Designing a nanobody against RNaseH

The site on RNaseH considered here mixes hydrophobic side chains with acidic and basic ones, spread over helices, strands and a loop. A binder has to cover nonpolar surface while leaving each nearby charge either a partner or access to water.

The target sequence is: MAVVTIFSDASYCDRYKVAGYAFRVSCCRGLRKGSGSVLDGVPDNNVAEMLAVVKALDSAVESGMVHKGDSIIHYCDSQVAIKRLEQGVNARSCEAEKSLHKRLKTLSERYTLCLELRHMRGHGGYRGPHRASMSDCDILARQSMNQARRAKRGQQ

The starting binder, a nanobody of 117 residues, is: EVQLVESGGGLVQPGGSLRLSCAASGGTFSTMDMGWFRQAPGKEREFVAAINVLIGSTAYADSVKGRFTISADNSKNTAYLQMNSLKPEDTAVYYCAKRSPFGDVDWGQGTLVTVSS

Backbone model:
């Protein structure tokens, strides 16, 4: 049983409706950084942040960084994303949000995970490694979003 | 280690249709960014289509948009490429690819599609 720390961030371009996400997973089993782009199906930055959270956990399980029964502390820069992930689907939830909720529930139940989502502010409170980790995620997420934007522009 | 096996390639006349399949084994299908790429003789490998299996988001190259459809079936760990209104310029070896967010990329061995004019 390990304690796994995850940081995630997303960057969203409203003009082209594209996103980038990034995350950093660390525990006694190692340190991994991940990122990716989304060219469609994400309507705003809050859903992009939710995607980053769920994709990070999903990938950490797939890679063996997270095992059954682990405790997860996940830092995210969006209080709205945290609130939506904790409160569940409602009548206003888009299709992407519904898929994310379903997957998060499946992962938590299948692996008996203890998941805690924490807000990490961009202007104080944390210093040292936590803030550096969030900054790395922001850079990678922005880079991934820019790649998606260029690809989308090339499709026009 | 994830292994990808493509199938469904073949010879088809212009205007015809084919459905390619990419069966994935050895990993969690839902975490995958699945994609199709193609390489025509003498050309660079080019992007065709991709799907984010988690949220169902899709992307297509302009040259195939409206004619090709990518989809996924989580129960079968399989991605599909439905190719309609095929043209001679669609002739290529089609490769299935899986990319993890950690940067790992797995490729299938390819399946040949020939559109005979």
């Amino acid at each position: 049983m390990a304690v796994v720390t995850i940081f995630s961030d997303a960057s969203y371009c409203d003009r082209y409706k594209v996103a980038g996400y990034a995350f950093r997973v660390s525990c006694c089993r190692g340190l991994r950084k991940g990122s990716g782009s989304v060219l469609d199906g994400v309507p705003d930055n809050n859903v992009a942040e939710m995607l980053a959270v769920v994709k990070a956990l999903d990938s950490a399980v797939e890679s063996g960084m997270v095992h059954k029964g682990d405790s997860i502390i996940h830092y995210c820069d969006s209080q709205v994303a945290i609130k939506r992930l904790e409160q569940g689907v409602n009548a206003r939830s888009c299709e992407a949000e519904k898929s994310l909720h379903k997957r998060l529930k499946t992962l938590s139940e299948r692996y008996t995970l203890c998941l805690e989502l924490r807000h990490m502010r961009g202007h104080g409170g944390y210093r040292g490694p936590h803030r550096a980790s969030m900054s790395d995620c922001d850079i990678l997420a922005r880079q991934s979003m820019n790649q998606a934007r260029r690809a989308k522009r090339g499709q026009q | 280690e994830v292994q990808l096996v493509e199938s469904g390639g073949g010879l088809v006349q212009p205007g015809g249709s084919l459905r390619l399949s990419c069966a994935a084994s050895g990993g969690t299908f839902s975490t995958m960014d699945m994609g199709w790429f193609r390489q025509a003789p003498g050309k660079e490998r080019e992007f065709v289509a991709a799907i984010n299996v988690l949220i169902g988001s899709t992307a297509y190259a302009d040259s195939v948009k409206g004619r090709f459809t990518i989809s996924a079936d989580n129960s079968k760990n399989t991605a599909y490429l439905q190719m309609n209104s095929l043209k001679p310029e669609d002739t290529a070896v089609y490769y299935c690819a899986k990319r993890s967010p950690f940067g790992d990329v797995d490729w299938g061995q390819g399946t040949l599609v020939t559109v005979s004019s």

Every structure and change in binding described here is a computational prediction, and none comes from an experiment. Residues are numbered sequentially along each chain, without an antibody numbering scheme. Swaps are always in the binder, whose binding loops are CDR1, CDR2 and CDR3. Each variant is made from and compared with the incumbent, the best design so far.

Variant 1. Serine in place of Thr31, tyrosine in place of Leu54 and tyrosine in place of Phe102 are together expected to hurt. In the incumbent, Thr31 lies against target Asp58, Leu54 against target Leu100 and Arg103, and Phe102 in a niche formed by target Phe23, Arg32, Lys33, Gly34, Ser59 and Ser63. The tyrosines may bring hydroxyls into places with no partner for them, but the variant cannot be placed reliably on the target, so this is conjecture.

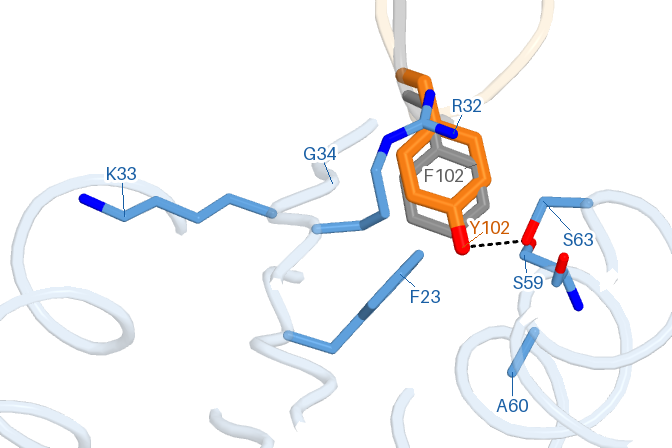
Tyrosine in place of Phe102 near target Phe23, Arg32 and Ser63, with the old side chain gray, the new one orange and target residues blue. Dashes in these pictures mark polar contacts in a single prediction; only those that persist from model to model count as bonds in the text.

Variant 2. With arginine in place of Phe102, the modelled interaction gets much weaker. No dependable bound structure emerges, but a lone swap shows that this position matters. The likely reason is that arginine gives up the ring's packing against target Phe23 and brings positive charge toward target Arg32 and Lys33.

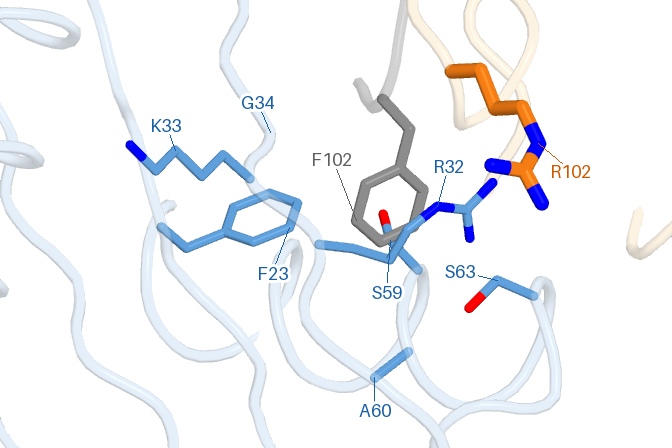
Arginine in place of Phe102, overlaid on the incumbent's pose, near target Phe23, Arg32 and Lys33.

Variant 3. Lysine in place of Thr31, glycine in place of Asn52 and leucine in place of Phe102 are expected to hurt badly. The new geometry is uncertain. Leucine is hydrophobic but may fill the niche less well than a flat ring. Thr31 has a backbone hydrogen bond with target Lys55, so a lysine there could also meet repulsion.

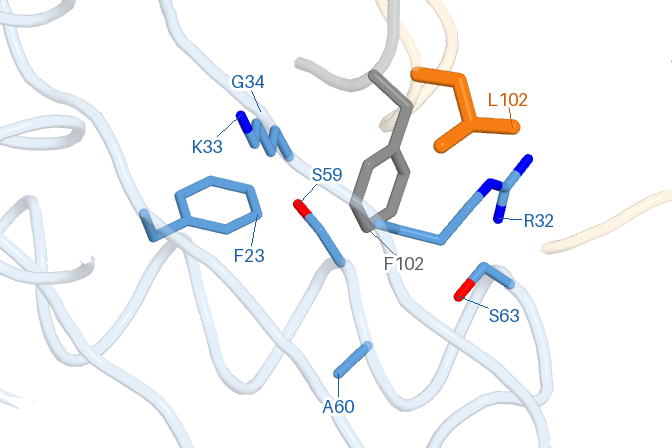
Leucine in place of Phe102, overlaid on the incumbent's pose, near target Phe23, Gly34 and Ser59.

Variant 4. Putting leucine in place of Asp33, phenylalanine in place of Leu54 and methionine in place of Ala59 makes the modelled interaction far weaker. Leucine cannot keep the salt bridge from Asp33 to target Lys55, and phenylalanine may crowd target Leu100 and Arg103. The swaps come together and yield no trustworthy structure, so these causes cannot be separated.

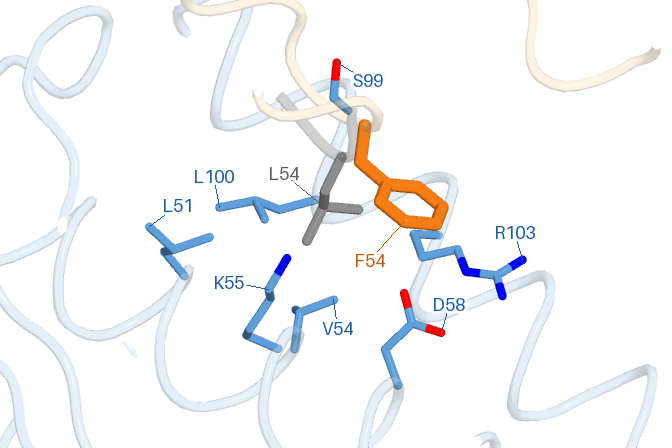
Phenylalanine in place of Leu54, overlaid on the incumbent's pose, near target Leu51, Leu100 and Arg103.

Variant 5. Arginine in place of Thr31, lysine in place of Leu54 and threonine in place of Phe102 are expected to hurt greatly. How this variant would sit is unclear. Its new positive charges would plausibly land near target Lys55 and Arg103, while threonine seems too small to replace the ring against target Phe23.

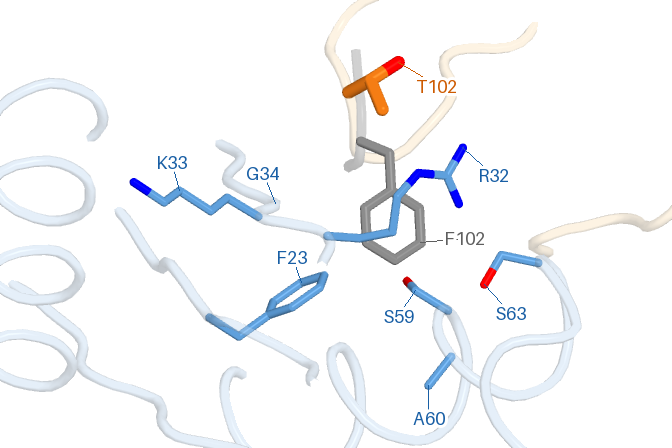
Threonine in place of Phe102, overlaid on the incumbent's pose, near target Phe23, Ser59 and Ser63.

Variant 6. With glycine in place of Ser30, valine in place of Ala59 and aspartate in place of Arg99, the modelled interaction gets weaker. Glycine loses the serine's hydrogen bond to target Arg103, and aspartate loses the arginine's faint contact with target Ser35. Valine rests more fully on target Leu39 than alanine does, and CDR3 adds some packing, but these gains apparently fail to cover the losses.

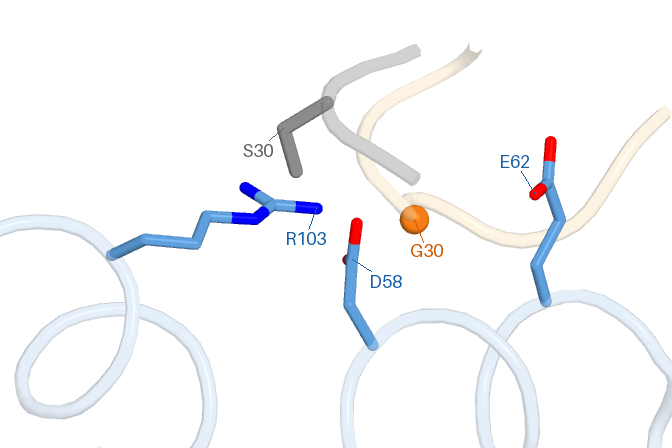
Glycine in place of Ser30, with the old binder overlaid on the new pose, near target Asp58, Glu62 and Arg103.

Variant 7. Glutamate in place of Asn52, leucine in place of Arg99 and proline in place of Asp104 are expected to hurt severely. Proline removes the salt bridge to target Arg32 and may distort CDR3. Asn52 only grazes target Val38 and Lys55, and a longer, charged side chain may not fit there. No reliable structure is available to test either idea.

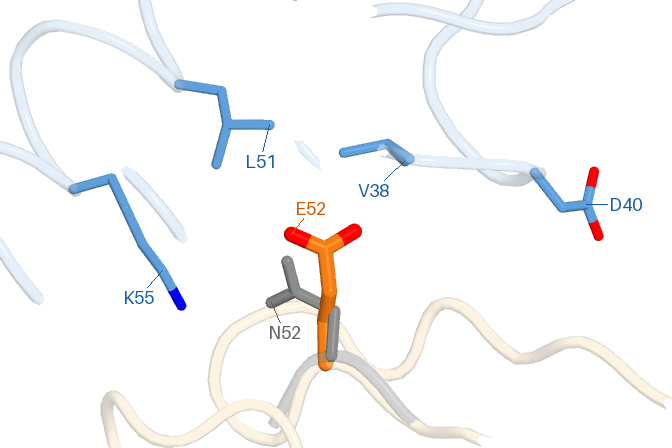
Glutamate in place of Asn52, overlaid on the incumbent's pose, near target Val38, Asp40 and Lys55.

Variant 8. With glutamate in place of Met32, asparagine in place of Ala59 and lysine in place of Asp104, the modelled interaction gets stronger, and this variant becomes the incumbent. Methionine only brushes target Lys55, whereas glutamate forms a salt bridge with it, although close to the like charge of target Glu62. Asn59 settles against target Leu39, and binder Ser30 gains a hydrogen bond to target Glu62. Lys104 has no lasting contact, so the old salt bridge to target Arg32 appears dispensable in this combination.

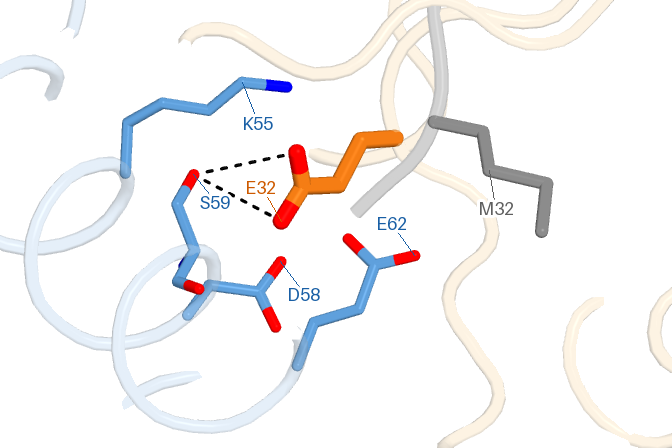
Glutamate in place of Met32 near target Lys55, Asp58 and Glu62.

Variant 9. Tyrosine in place of Asp33 and tyrosine in place of Pro101 are expected to hurt a great deal. In this incumbent, Asp33 has only light contact with target Tyr21 and Lys55, while Pro101 rests on target Phe23 and makes a backbone-to-backbone hydrogen bond with target Ser35. The variant's placement is unresolved, but the large rings may obstruct this close approach, and losing proline may loosen the loop.

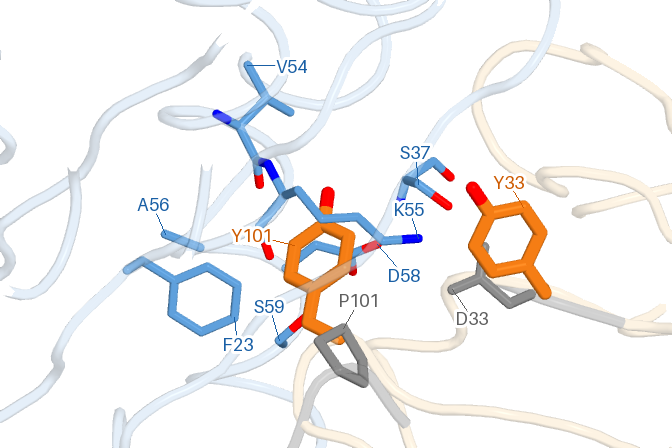
Tyrosines in place of Pro101 and Asp33, overlaid on the incumbent's pose, near target Phe23, Lys55 and Ser59.

Variant 10. Tyrosine in place of Thr28 and leucine in place of Ile55 are expected to help, and both are carried forward. Threonine hardly reaches the target, but tyrosine hydrogen bonds to target Asp58 and Arg103 and lies against target Glu62. A ring tipped with a hydroxyl suits such a charged helix face, offering packing and hydrogen bonds without a charge of its own. Leu55 keeps the isoleucine's contacts with target Gly41, Ala96 and Leu100. The contacts point toward the tyrosine, though neither swap is tested alone.

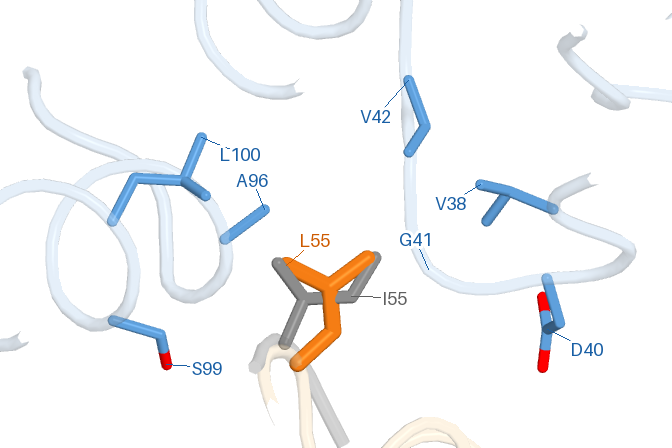
Leucine in place of Ile55 near target Gly41, Ala96 and Leu100.

Variant 11. With arginine in place of Val53, the modelled interaction gets stronger, giving a new incumbent. Neither side chain touches the target consistently, and binder Thr31 even loses its packing against target Asp58. The contacts do not explain this gain.

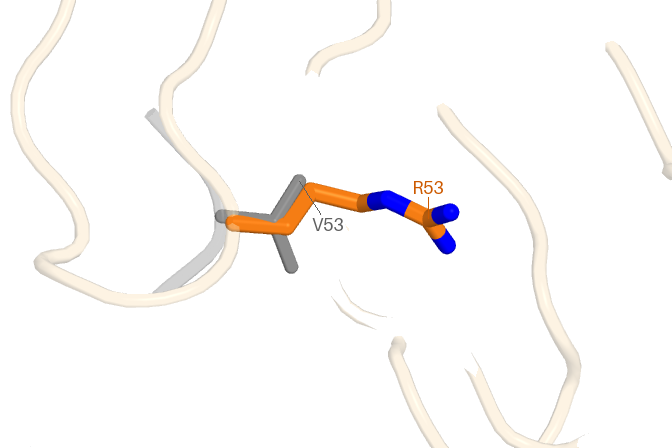
Arginine in place of Val53, with no target residue near enough to draw.

Variant 12. Phenylalanine in place of Leu55, arginine in place of Pro101 and tyrosine in place of Phe102 leave the modelled interaction much weaker. The swaps disturb both the CDR2 packing around target Ala96 and Leu100 and the CDR3 packing around target Tyr21 and Phe23. No convincing bound arrangement results. As in variant 9, losing proline may cost the loop its shape.

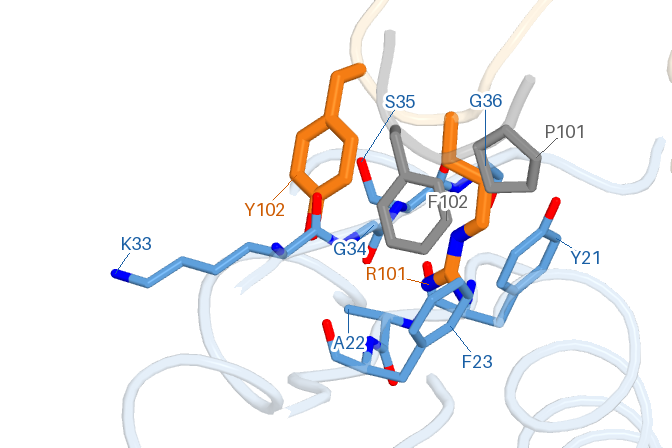
Arginine in place of Pro101 and tyrosine in place of Phe102, overlaid on the incumbent's pose, near target Tyr21, Phe23 and Ser35.

Variant 13. Glutamine in place of Ser30, tryptophan in place of Glu32 and valine in place of Leu54 are expected to hurt sharply. Glutamine loses the hydrogen bond to target Glu62, and the shorter valine gives up target Val54 and Leu100 while picking up target Lys55. Tryptophan removes a like charge beside target Glu62 and packs there, and binder Asp33 regains its salt bridge to target Lys55, but this is evidently not enough.

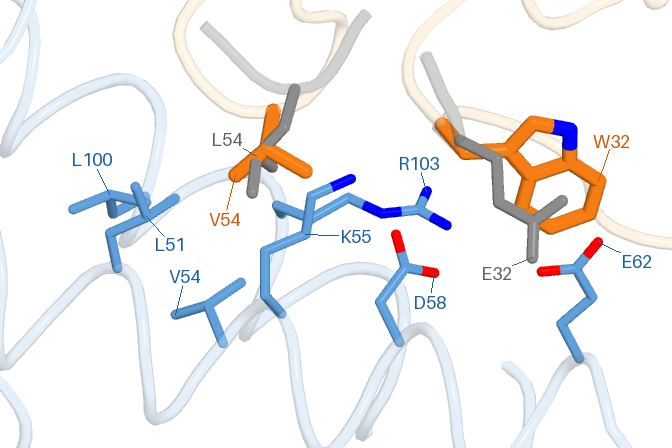
Valine in place of Leu54 and tryptophan in place of Glu32 near target Leu51, Lys55, Glu62 and Leu100.

Variant 14. With tryptophan in place of Phe29 and aspartate in place of Phe102, the modelled interaction gets far weaker. Aspartate retains only glancing contact with target Arg32 and Lys33, which suggests that opposite charge is no substitute for a ring filling the niche. Tryptophan also loses contacts that Phe29 makes in this incumbent: packing with target Leu107 and Tyr111, and a backbone hydrogen bond with target Arg103. Either swap could contribute.

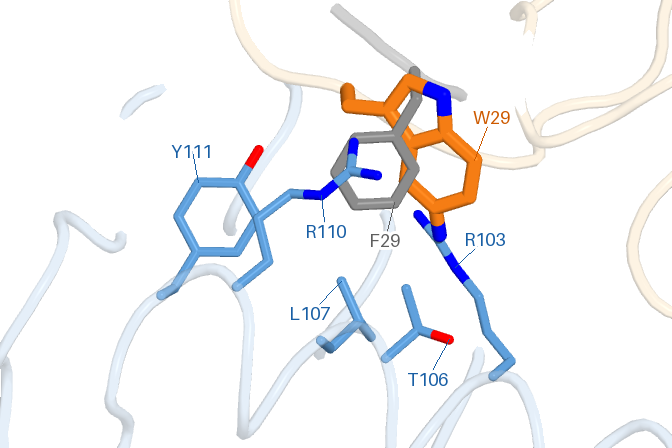
Tryptophan in place of Phe29 near target Arg103, Leu107, Arg110 and Tyr111.

Variant 15. Histidine in place of Thr31, valine in place of Leu54 and histidine in place of Thr58 leave the modelled interaction essentially unchanged, so the incumbent stays. His31 adds a hydrogen bond to target Arg103, valine loses target Leu51, Val54 and Leu100, and His58 skims target Asp40 as threonine does. Gains and losses may cancel. Since the same valine is tolerated here, it is unlikely to explain variant 13 by itself.

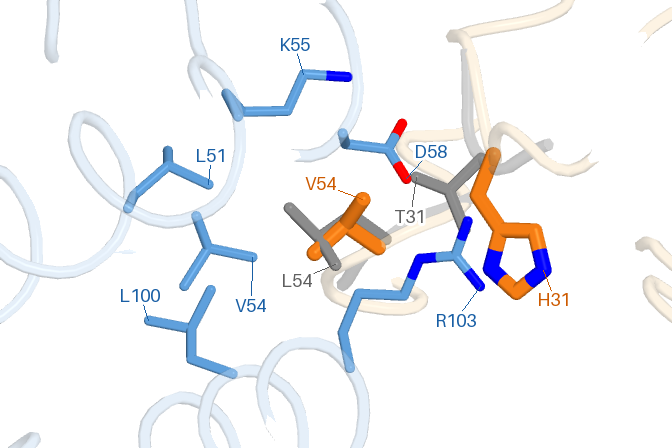
Valine in place of Leu54 and histidine in place of Thr31 near target Lys55, Asp58 and Arg103.

Variant 16. Leucine in place of Phe29, arginine in place of Thr31 and isoleucine in place of Phe102 are expected to hurt heavily. The bound geometry is doubtful, but familiar explanations apply: a branched side chain may fit poorly against target Phe23, and arginine may be repelled by target Lys55 and Arg103. Leucine may also cover less of the helix around target Leu107.

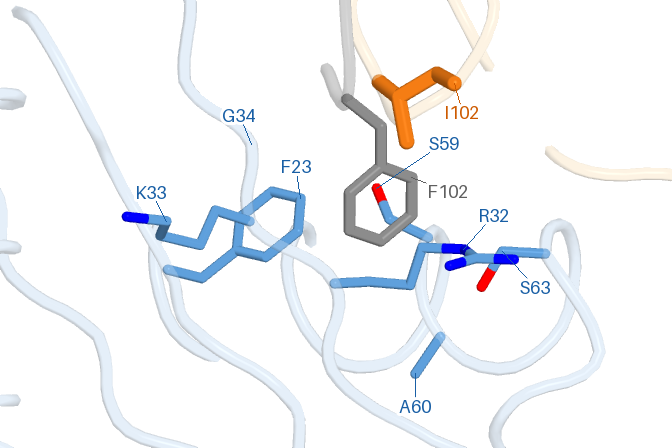
Isoleucine in place of Phe102 near target Phe23, Gly34 and Ser63.

Variant 17. With aspartate in place of Phe29, tryptophan in place of Thr31 and histidine in place of Glu32, the modelled interaction gets stronger, and all three swaps are kept. Glu32 no longer bridges to target Lys55 in the incumbent but still sits near target Glu62. Histidine replaces that likely repulsion with a hydrogen bond and packs against target Ser59 and Glu62. Trp31 lies against target Arg103 and has a backbone hydrogen bond with target Asp58. Asp29 sheds the phenylalanine's packing but keeps the backbone hydrogen bond with target Arg103. No single swap can be given the credit.

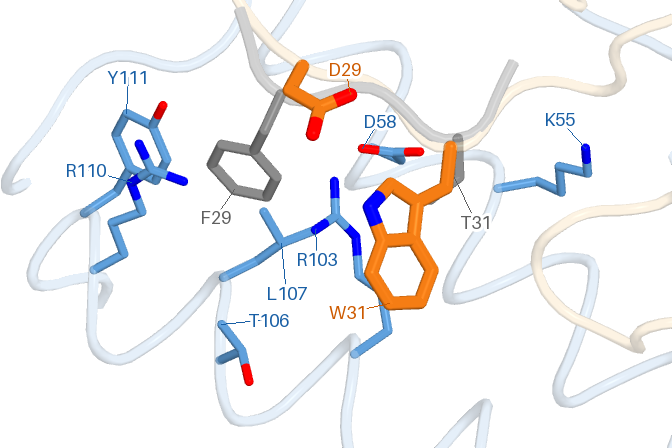
Tryptophan in place of Thr31 and aspartate in place of Phe29 near target Asp58, Arg103 and Arg110.

Variant 17 is the best design overall and is predicted to bind far more strongly than the start. It carries the new residues Tyr28, Asp29, Trp31, His32, Arg53, Leu55, Asn59 and Lys104.

Its sequence is: EVQLVESGGGLVQPGGSLRLSCAASGGYDSWHDMGWFRQAPGKEREFVAAINRLLGSTNYADSVKGRFTISADNSKNTAYLQMNSLKPEDTAVYYCAKRSPFGKVDWGQGTLVTVSS

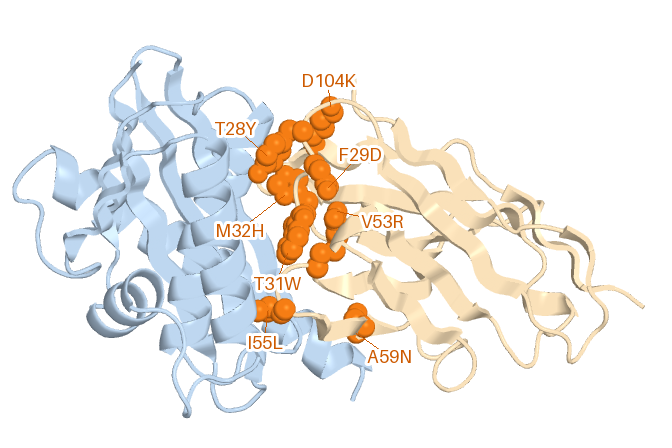
The whole final complex, with the target pale blue, the binder pale orange and side chains that differ from the start as orange spheres.

In CDR3, the predictions favor keeping Pro101 and Phe102, which cover target Phe23 beside a backbone pairing with target Ser35. Every variant that replaces either is expected to hurt, although only arginine in place of Phe102 is tested alone. In CDR2, they favor medium aliphatic side chains, Leu54 and Leu55, over the patch around target Leu51 and Leu100, with Ser57 hydrogen bonding to the backbone of target Asp40. Binder Arg53 is also favored, for no evident structural reason.

In CDR1, the predictions favor rings and hydrogen-bonding groups. Binder Tyr28, Ser30, Trp31 and His32 together engage target Asp58, Glu62 and Arg103, while binder Asp33 pairs with target Lys55. With the caution that most swaps come in groups, the predictions argue against positive charge at binder positions 31 and 54, aromatic bulk at 54 and 55, replacing the serine at 30 or the aspartate at 33, and above all giving up the phenylalanine at 102.